Design review of a minibinder against ribosomal protein bL25

The target was large ribosomal subunit protein bL25: MAVKLNATKREDLTKSATKQIRLSGRVPAVVYGKAKDPKNVSVDSVDLVKTVRDEGRNAIISLQVENSSVDVMLHDYQIDPIKDELLHADFYVVNMSEEMDVNVAVRLDGETKGEKEGGVLQQPFYEILVRAKPNNIPEEIVIDVSDLDVGDSVSVADIKVDGNYEILEDPDTSVASVTPPTTEEDLDTDDVDENAEPELVGAENDSADEESENK

The starting design was a 73-residue minibinder: SKLRRFLRRLRERGNYRYRVYRFRDRNGKLYYELLLTPRYNRYDDDYYDRYYLFYDIEDDDFFRVYRYFYRRR

Co-folded model of the target and the binder:
């Protein structure tokens, strides 16, 4: 099932023209397939974000260019979190009958036992590589972490596959773990300077990680 | 460092609340994970988004960036 997204052909690829596209609320993009020269287009930034939000990262998109359309999948994009700006997007032309390798979002479900005891849930990967035909790519892989204690982890081998897709990651790869609460204390056993130097500053649970080296 | 400069720029913009965590991977390598949550809705009252950024301390560079959307009630 393909969601429509309008695209405009780009002729001027200079830095100044590309910057003007972004200032007008559009994202410069490239559409490519295995054997064809890339096509340079732009898409509305808000429309692209809504498409990813509503249909998923790996949704099949019917990209409308002038009087024709092509089915694509968002392959990659670049983002500037500070400006909250999509800088560039890559689209692949898809063939519905062929398997492809794509990253699929990983969502952890539940509260861990370890967190209730003061541990910190660590998720080093928010995506896992999957092989499937485009229609069989799952929107997300959900992992129940309710039973994890401090020191426990979930590996790729522990993931239950419930669809027509194959996980391609190393089975020993850790997807989630609960770290002991004392990991943060090692940083705090050093001389804590309450009054002196600029520190890394965040929300309530700031890290004090850079004070040890700056002199 | 790139991390200190990045966080300074975030604070100057003021668009996000953020948290920074320090973790070790399975090989013992230290890295930071940054969680950025927008202070204000930018697109739709029904959703908000969050960024997860991973910073390699030894390489002084970000190596993973994720963005997810979450539904409000």
């Amino acid at each position: 099932m393909a969601v429509k997204l309008n695209a405009t052909k780009r002729e001027d690829l200079t830095k100044s023209a590309t910057k003007q596209i972004r200032l007008s609320g559009r994202v410069p993009a490239v559409v490519y397939g295995k054997a064809k020269d890339p096509k340079n287009v732009s898409v509305d930034s808000v429309d692209l974000v809504k498409t990813v939000r509503d249909e998923g990262r790996n949704a099949i998109i019917s990209l409308q260019v002038e009087n024709s359309s092509v089915d694509v999948m968002l392959h990659d994009y670049q983002i500037d979190p500070i400006k909250d700006e999509l800088l560039h997007a890559d689209f692949y032309v898809v063939n519905m009958s062929e398997e492809m390798d794509v990253n699929v979002a990983v969502r952890l479900d539940g509260e861990t036992k370890g967190e209730k005891e003061g541990g910190v849930l660590q998720q080093p990967f928010y995506e896992i590589l999957v092989r499937a035909k485009p229609n069989n790519i799952p929107e997300e892989i959900v992992i129940d972490v309710s039973d994890l204690d401090v020191g426990d982890s979930v590996s790729v081998a522990d993931i239950k596959v419930d669809g027509n897709y194959e996980i391609l990651e190393d089975p020993d790869t850790s997807v989630a773990s609960v770290t002991p609460p004392t990991t943060e204390e090692d940083l705090d056993t050093d001389d804590v300077d309450e009054n002196a130097e600029p520190e890394l500053v965040g929300a309530e649970n700031d890290s004090a990680d850079e004070e040890s080296e700056n002199k | 460092s790139k991390l200190r400069r990045f966080l300074r720029r975030l604070r100057e913009r003021g668009n996000y609340r953020y948290r920074v965590y320090r973790f070790r991977d399975r090989n013992g390598k230290l890295y930071y994970e940054l969680l950025l949550t927008p202070r204000y809705n930018r697109y739709d009252d029904d959703y908000y988004d969050r960024y997860y950024l991973f910073y390699d301390i030894e390489d002084d560079d970000f190596f993973r960036v994720y963005r997810y959307f979450y539904r409000r009630r």

The binder, a helix and four strands, lay across a broad site. This included the target helix bearing Val49 and Arg53, the stretch from Ile79 to Asp84, the segment from Val120 to Glu127, and parts of the acidic tail. All structures and binding effects described here were predicted by computation, not measured.

Trial 1, Leu53Asn, had a strongly negative predicted binding outlook. Leu53, in the binder's third strand, had rested against target Pro81, and the variant could not be placed reliably. A polar amide is probably a poor substitute for leucine against the nonpolar proline ring.

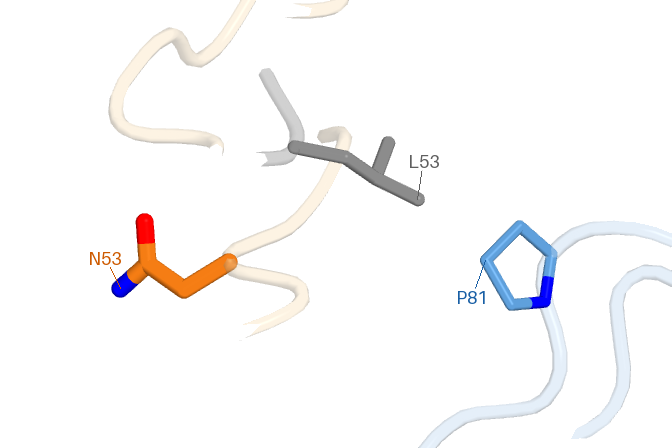
Leu53Asn is overlaid on the earlier pose beside target Pro81, with the old side chain gray, the new one orange and the target blue. Here and below, any dashes link polar atoms that lie close in one sampled model; the text counts only contacts that most of the models share.

In trial 2, Arg17Tyr, the interface was predicted to bind about as before, and the starting design remained the incumbent. Neither side chain at this first-strand position held a steady target contact. The pose shifted, and binder Arg22 left target Leu187 at no evident cost.

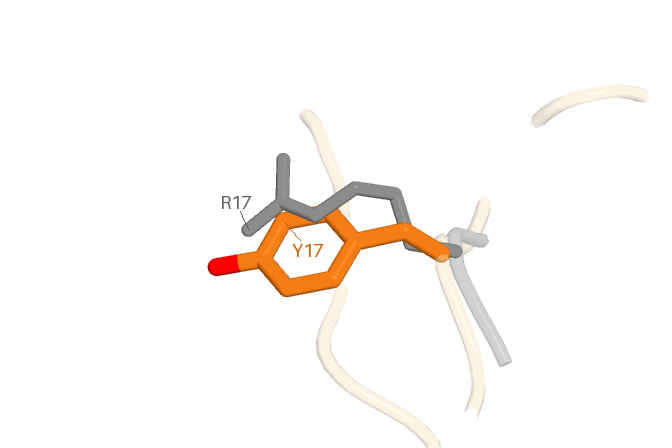
Arg17Tyr is shown with no target residue close enough to draw.

Trial 3, Leu3Val + Glu33Leu, brought a large loss in computed affinity and left the binding pose uncertain. Leu3, in the helix, had made no lasting target contact, whereas Glu33, in the second strand, had hydrogen-bonded to target Tyr126. A leucine side chain cannot make that bond, but valine also suits helices less well, so either mutation could have contributed.

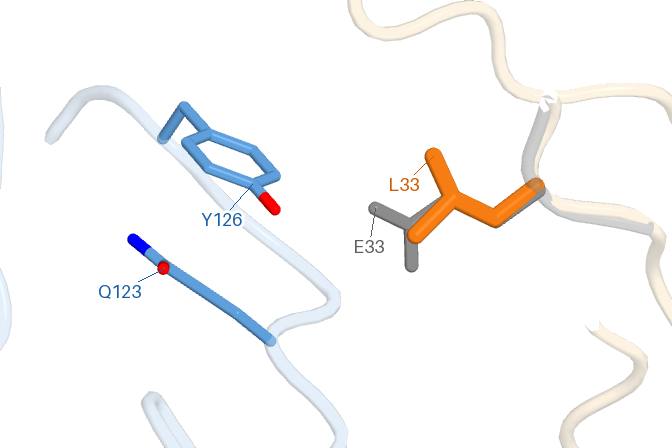
Glu33Leu is overlaid on the earlier pose beside target Gln123 and Tyr126.

In trial 4, Phe23Ser + Tyr47Glu was predicted to make the binder stick far less tightly. First-strand Phe23 had lain against target Val120 and Gln122, and third-strand Tyr47 against target Arg53. No dependable pose emerged. Glutamate could in principle pair with that arginine, but it apparently did not compensate for removing both aromatic rings.

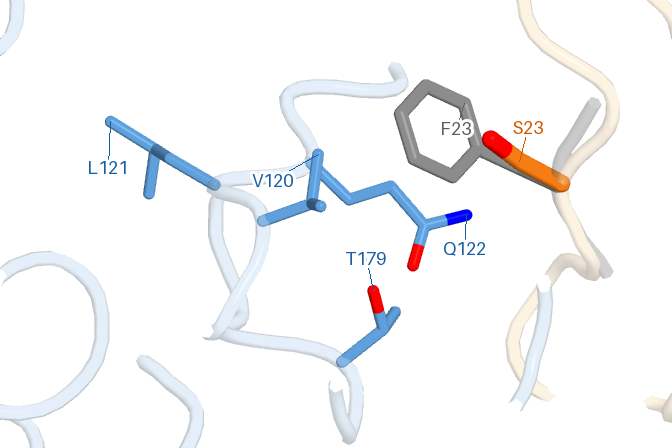
Phe23Ser is overlaid on the earlier pose beside target Val120, Leu121, Gln122 and Thr179.

The trial 5 variant, Arg11Leu + Arg22Trp, was modelled as a far weaker binder than the incumbent. Arg11 in the helix had touched target Val201, and Arg22 in the first strand had touched target Leu187. The variant found no convincing placement, perhaps because it lost positive charge near the acidic tail or because tryptophan was too bulky.

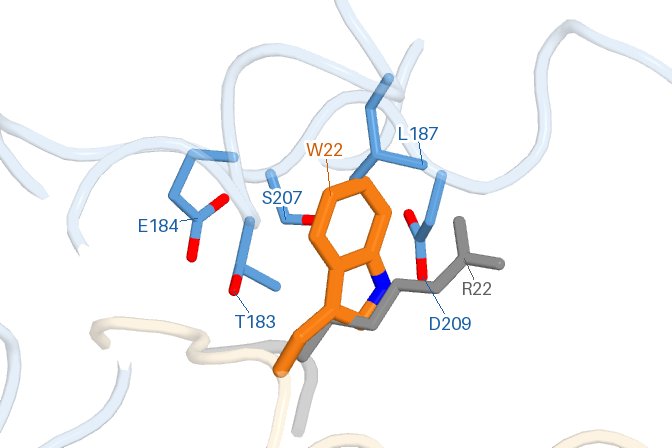
Arg22Trp is overlaid on the earlier pose beside target Thr183, Glu184, Leu187, Ser207 and Asp209.

For trial 6, Leu35Val, the predicted binding outlook was positive, and the variant became the incumbent. Neither residue at this second-strand position engaged the target steadily, and in the shifted pose binder Tyr16 lost its hydrogen bond to the backbone of target Pro81. The contacts did not explain the gain, though valine's preference for strands may have helped the fold.

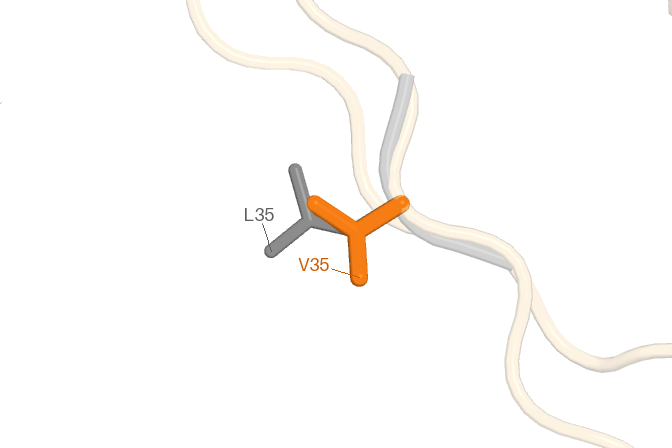
Leu35Val is shown with no target residue close enough to draw.

With Arg64Tyr in trial 7, the interface was predicted to bind far worse. Arg64, in the fourth strand, had hydrogen-bonded to the backbone of target Pro124 and leaned on target Phe125. The variant had no trustworthy pose, suggesting that a rigid ring could not reproduce arginine's flexible reach to the backbone carbonyl.

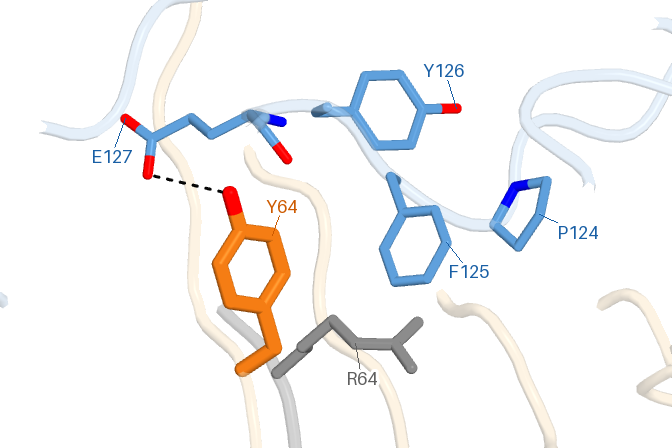
Arg64Tyr is shown with target Pro124, Phe125, Tyr126 and Glu127.

Trial 8, Tyr47Trp + Tyr68Arg, gave a gain in computed affinity, and both mutations were carried forward. Trp47 kept the contact with target Arg53, and its larger ring may have suited the arginine's flat, charged group better. In the fourth strand, Tyr68 had packed against target Ala105 and Tyr126 and hydrogen-bonded to the latter's backbone. With the pose shifted, Arg68 bonded to the backbone of target Val106 instead. Neither mutation was tested alone.

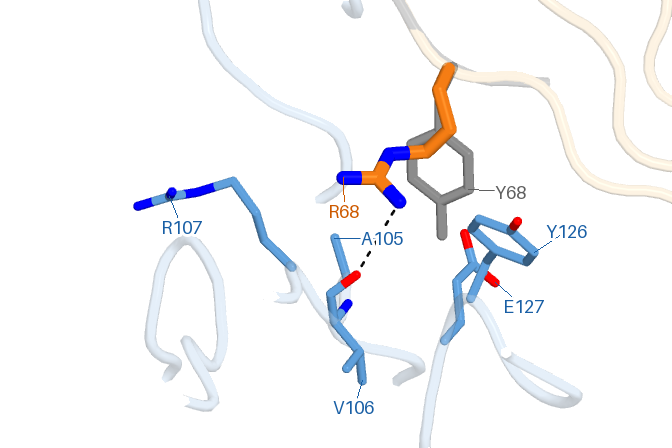
Tyr68Arg is shown with target Ala105, Val106, Arg107, Tyr126 and Glu127.

In trial 9, Tyr16His + Arg39Lys was predicted to make the binder stick more tightly, and the pair entered the incumbent. First-strand Tyr16 had shown its bond to the backbone of target Pro81 again in this comparison. His16 kept that bond in a shifted pose, touched target Ile82 and hydrogen-bonded to target Asp84. Loop position 39 had no steady contact with either side chain. Histidine's compact ring, able to donate and accept hydrogen bonds, plausibly suited this target loop, but its effect was not isolated.

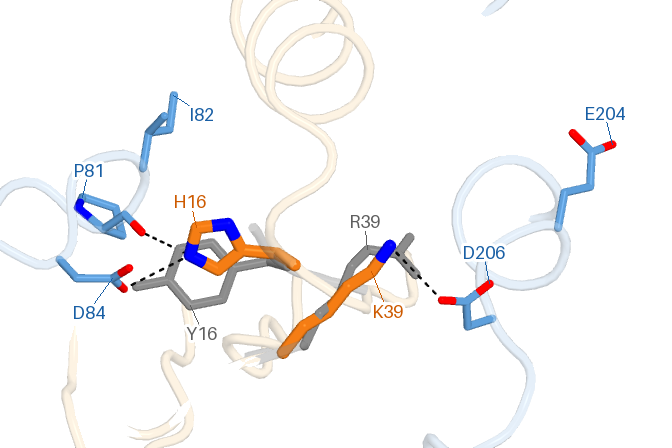
Tyr16His and Arg39Lys are shown with target Pro81, Ile82, Asp84, Glu204 and Asp206.

The trial 10 variant, Arg9Ala + Tyr70Asp, was a weaker predicted binder than the incumbent. Arg9 in the helix had packed against target Ile82, which alanine scarcely reached. Fourth-strand Tyr70 had only grazed target Glu213, and aspartate held no contact. As the pose moved, binder Phe6 left target Pro81, and binder His16 lost its bond to the Pro81 backbone and its contact with target Ile82. New packing of His16 against target Asp84 and a salt bridge from binder Asp45 to target Arg53 apparently did not compensate.

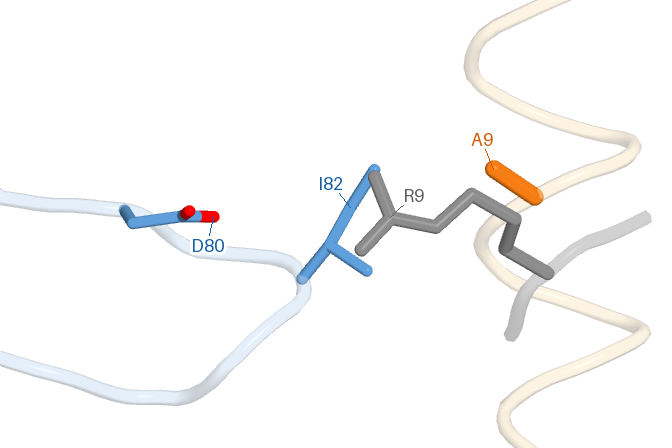
Arg9Ala is shown with target Asp80 and Ile82.

Trial 11, Val35Asn + Tyr52Lys, had a strongly negative computed binding outlook, with no reliable pose. Third-strand Tyr52 had rested on target Tyr126, while Val35 had no steady target partner. Losing the aromatic contact, putting a polar residue into the second strand, or both could explain the result.

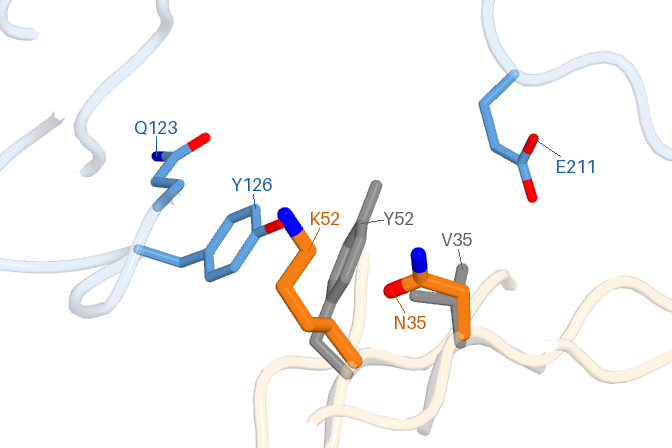
Tyr52Lys and Val35Asn are overlaid on the earlier pose beside target Gln123, Tyr126 and Glu211.

In trial 12, Arg11Lys + Arg13Lys, the interface was expected to bind much as before, and the incumbent stayed. Arg11 by now had no steady contact, and Lys11 only brushed target Asp191. Lys13 lay against target Ile82 as arginine had. Both helix mutations preserved charge and a long side chain, which may explain the tolerance. The shifted pose brought binder Arg22 against target Glu185 and binder Tyr32 against target Leu187, without evident benefit.

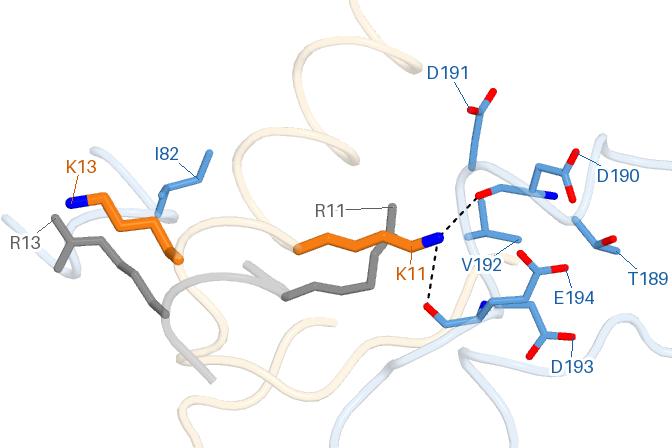
Arg11Lys and Arg13Lys are shown with target Ile82 and Thr189 through Glu194.

Trial 13, Tyr21Glu + Arg26Tyr, produced essentially no change in computed affinity and was not kept. First-strand position 21 was marginal, grazing target Glu199 before and target Val120 after. Loop residue Arg26 had touched target Asp172 and hydrogen-bonded to its backbone. In a shifted pose, Tyr26 bonded to target Thr173 and packed against it and target Ser174, perhaps an even exchange.

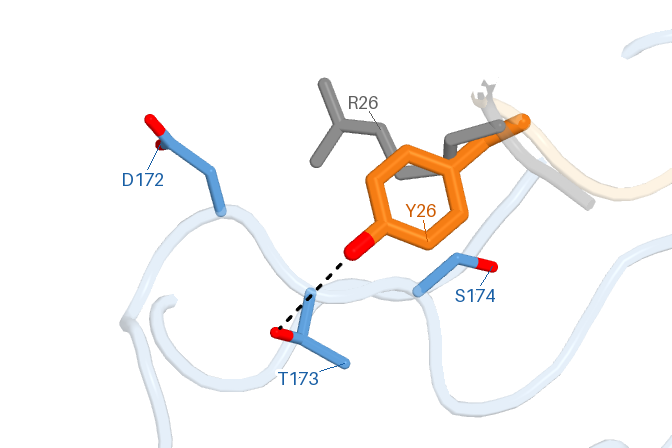
Arg26Tyr is shown with target Asp172, Thr173 and Ser174.

In trial 14, Phe23Arg + Trp47Tyr was predicted to make the binder stick less tightly. Arg23 kept the contact with target Gln122 but lost the nonpolar target Val120, while the restored Tyr47 still met target Arg53. The pose moved, breaking hydrogen bonds from the binder's Arg24 backbone and Tyr31 to target Gln122, and from binder Glu33 to target Tyr126. Phe23 may have held this region in register, although the smaller ring at 47 could also have mattered.

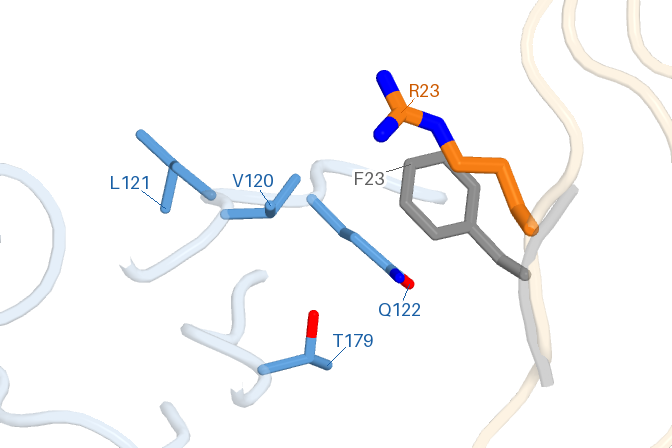
Phe23Arg is shown with target Val120, Leu121, Gln122 and Thr179.

The trial 15 variant, Arg9Gln + Arg22Lys, was about level with the incumbent in predicted binding and did not replace it. Gln9 still packed against target Ile82, suggesting that reach mattered more than charge there. Arg22 had formed a salt bridge with target Asp186 and touched target Leu187, whereas Lys22 merely skimmed target Thr182. Binder Arg26 also stopped packing against target Asp172 as the pose shifted. These contacts appeared dispensable.

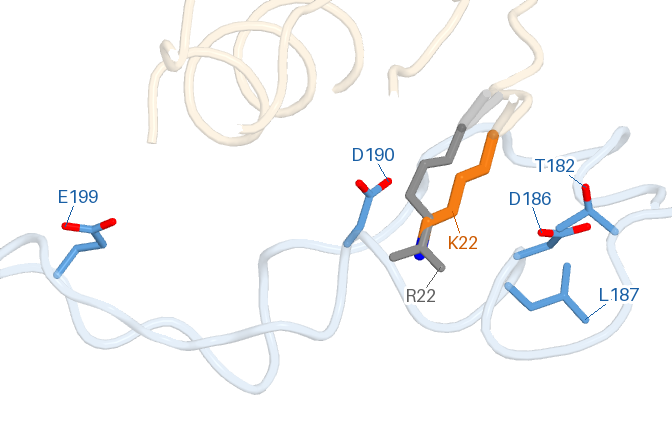
Arg22Lys is shown with target Thr182, Asp186, Leu187, Asp190 and Glu199.

For trial 16, Glu33Arg + Lys39Asn, the predicted binding outlook was negative. Arg33 retained a hydrogen bond to target Tyr126 and added one to the backbone of target Leu121. Asn39 grazed target Asp206, where lysine had held no contact. In the altered pose, however, binder Phe23 left target Val120, and the binder's Arg24 backbone and Tyr31 lost their bonds to target Gln122. Those losses may have outweighed new packing by binder Arg17, Tyr21 and Arg42.

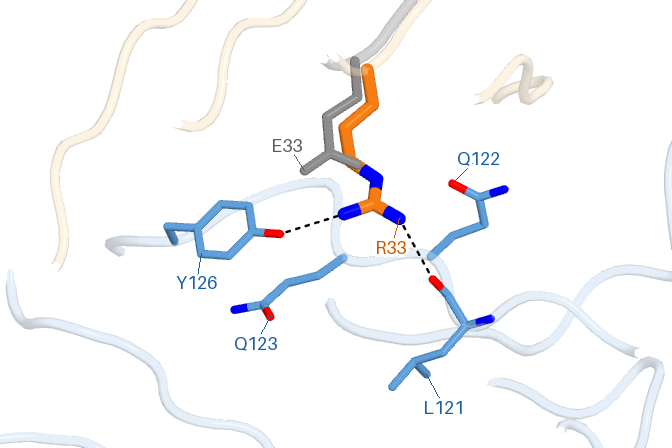
Glu33Arg is shown with target Leu121, Gln122, Gln123 and Tyr126.

The best design was the incumbent from trial 9, carrying Tyr16His + Leu35Val + Arg39Lys + Tyr47Trp + Tyr68Arg. It was predicted to bind far better than the start, with a confidently modelled interface in which binder Arg68 now lay against target Tyr126 and bonded to its backbone.

Its sequence was: SKLRRFLRRLRERGNHRYRVYRFRDRNGKLYYELVLTPKYNRYDDDWYDRYYLFYDIEDDDFFRVYRRFYRRR

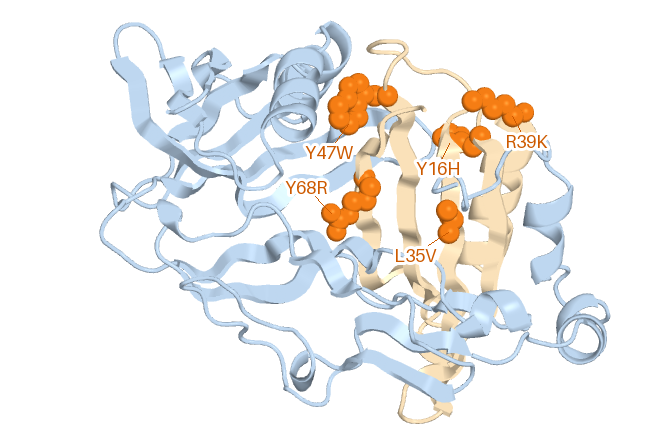
The final complex is shown with the target pale blue, the binder pale orange and the side chains that differ from the start as orange spheres.

Overall, the predictions favored nonpolar and aromatic packing supported by well-placed hydrogen bonds. Around target Pro81, Ile82 and Asp84, that meant leucine at binder position 53, long side chains at 9 and 13, and probably histidine at 16. Along target Val120 to Tyr126, it meant binder Phe23, Tyr52, Arg64 and probably Glu33, with the bonds to target Gln122 intact. They also favored valine at binder position 35 and, as a pair, binder Arg68 and Trp47, the latter facing target Arg53. Contacts near target Asp172 and the acidic tail were more interchangeable, although the tolerated mutations at binder positions 11 and 22 kept their positive charge. The clearest things to avoid were asparagine at 53 and tyrosine at 64. With the lesser certainty of paired mutations, the predictions also argued against removing the rings at 23, 47 or 52, shortening residue 9 to alanine, or making residue 33 nonpolar or positive.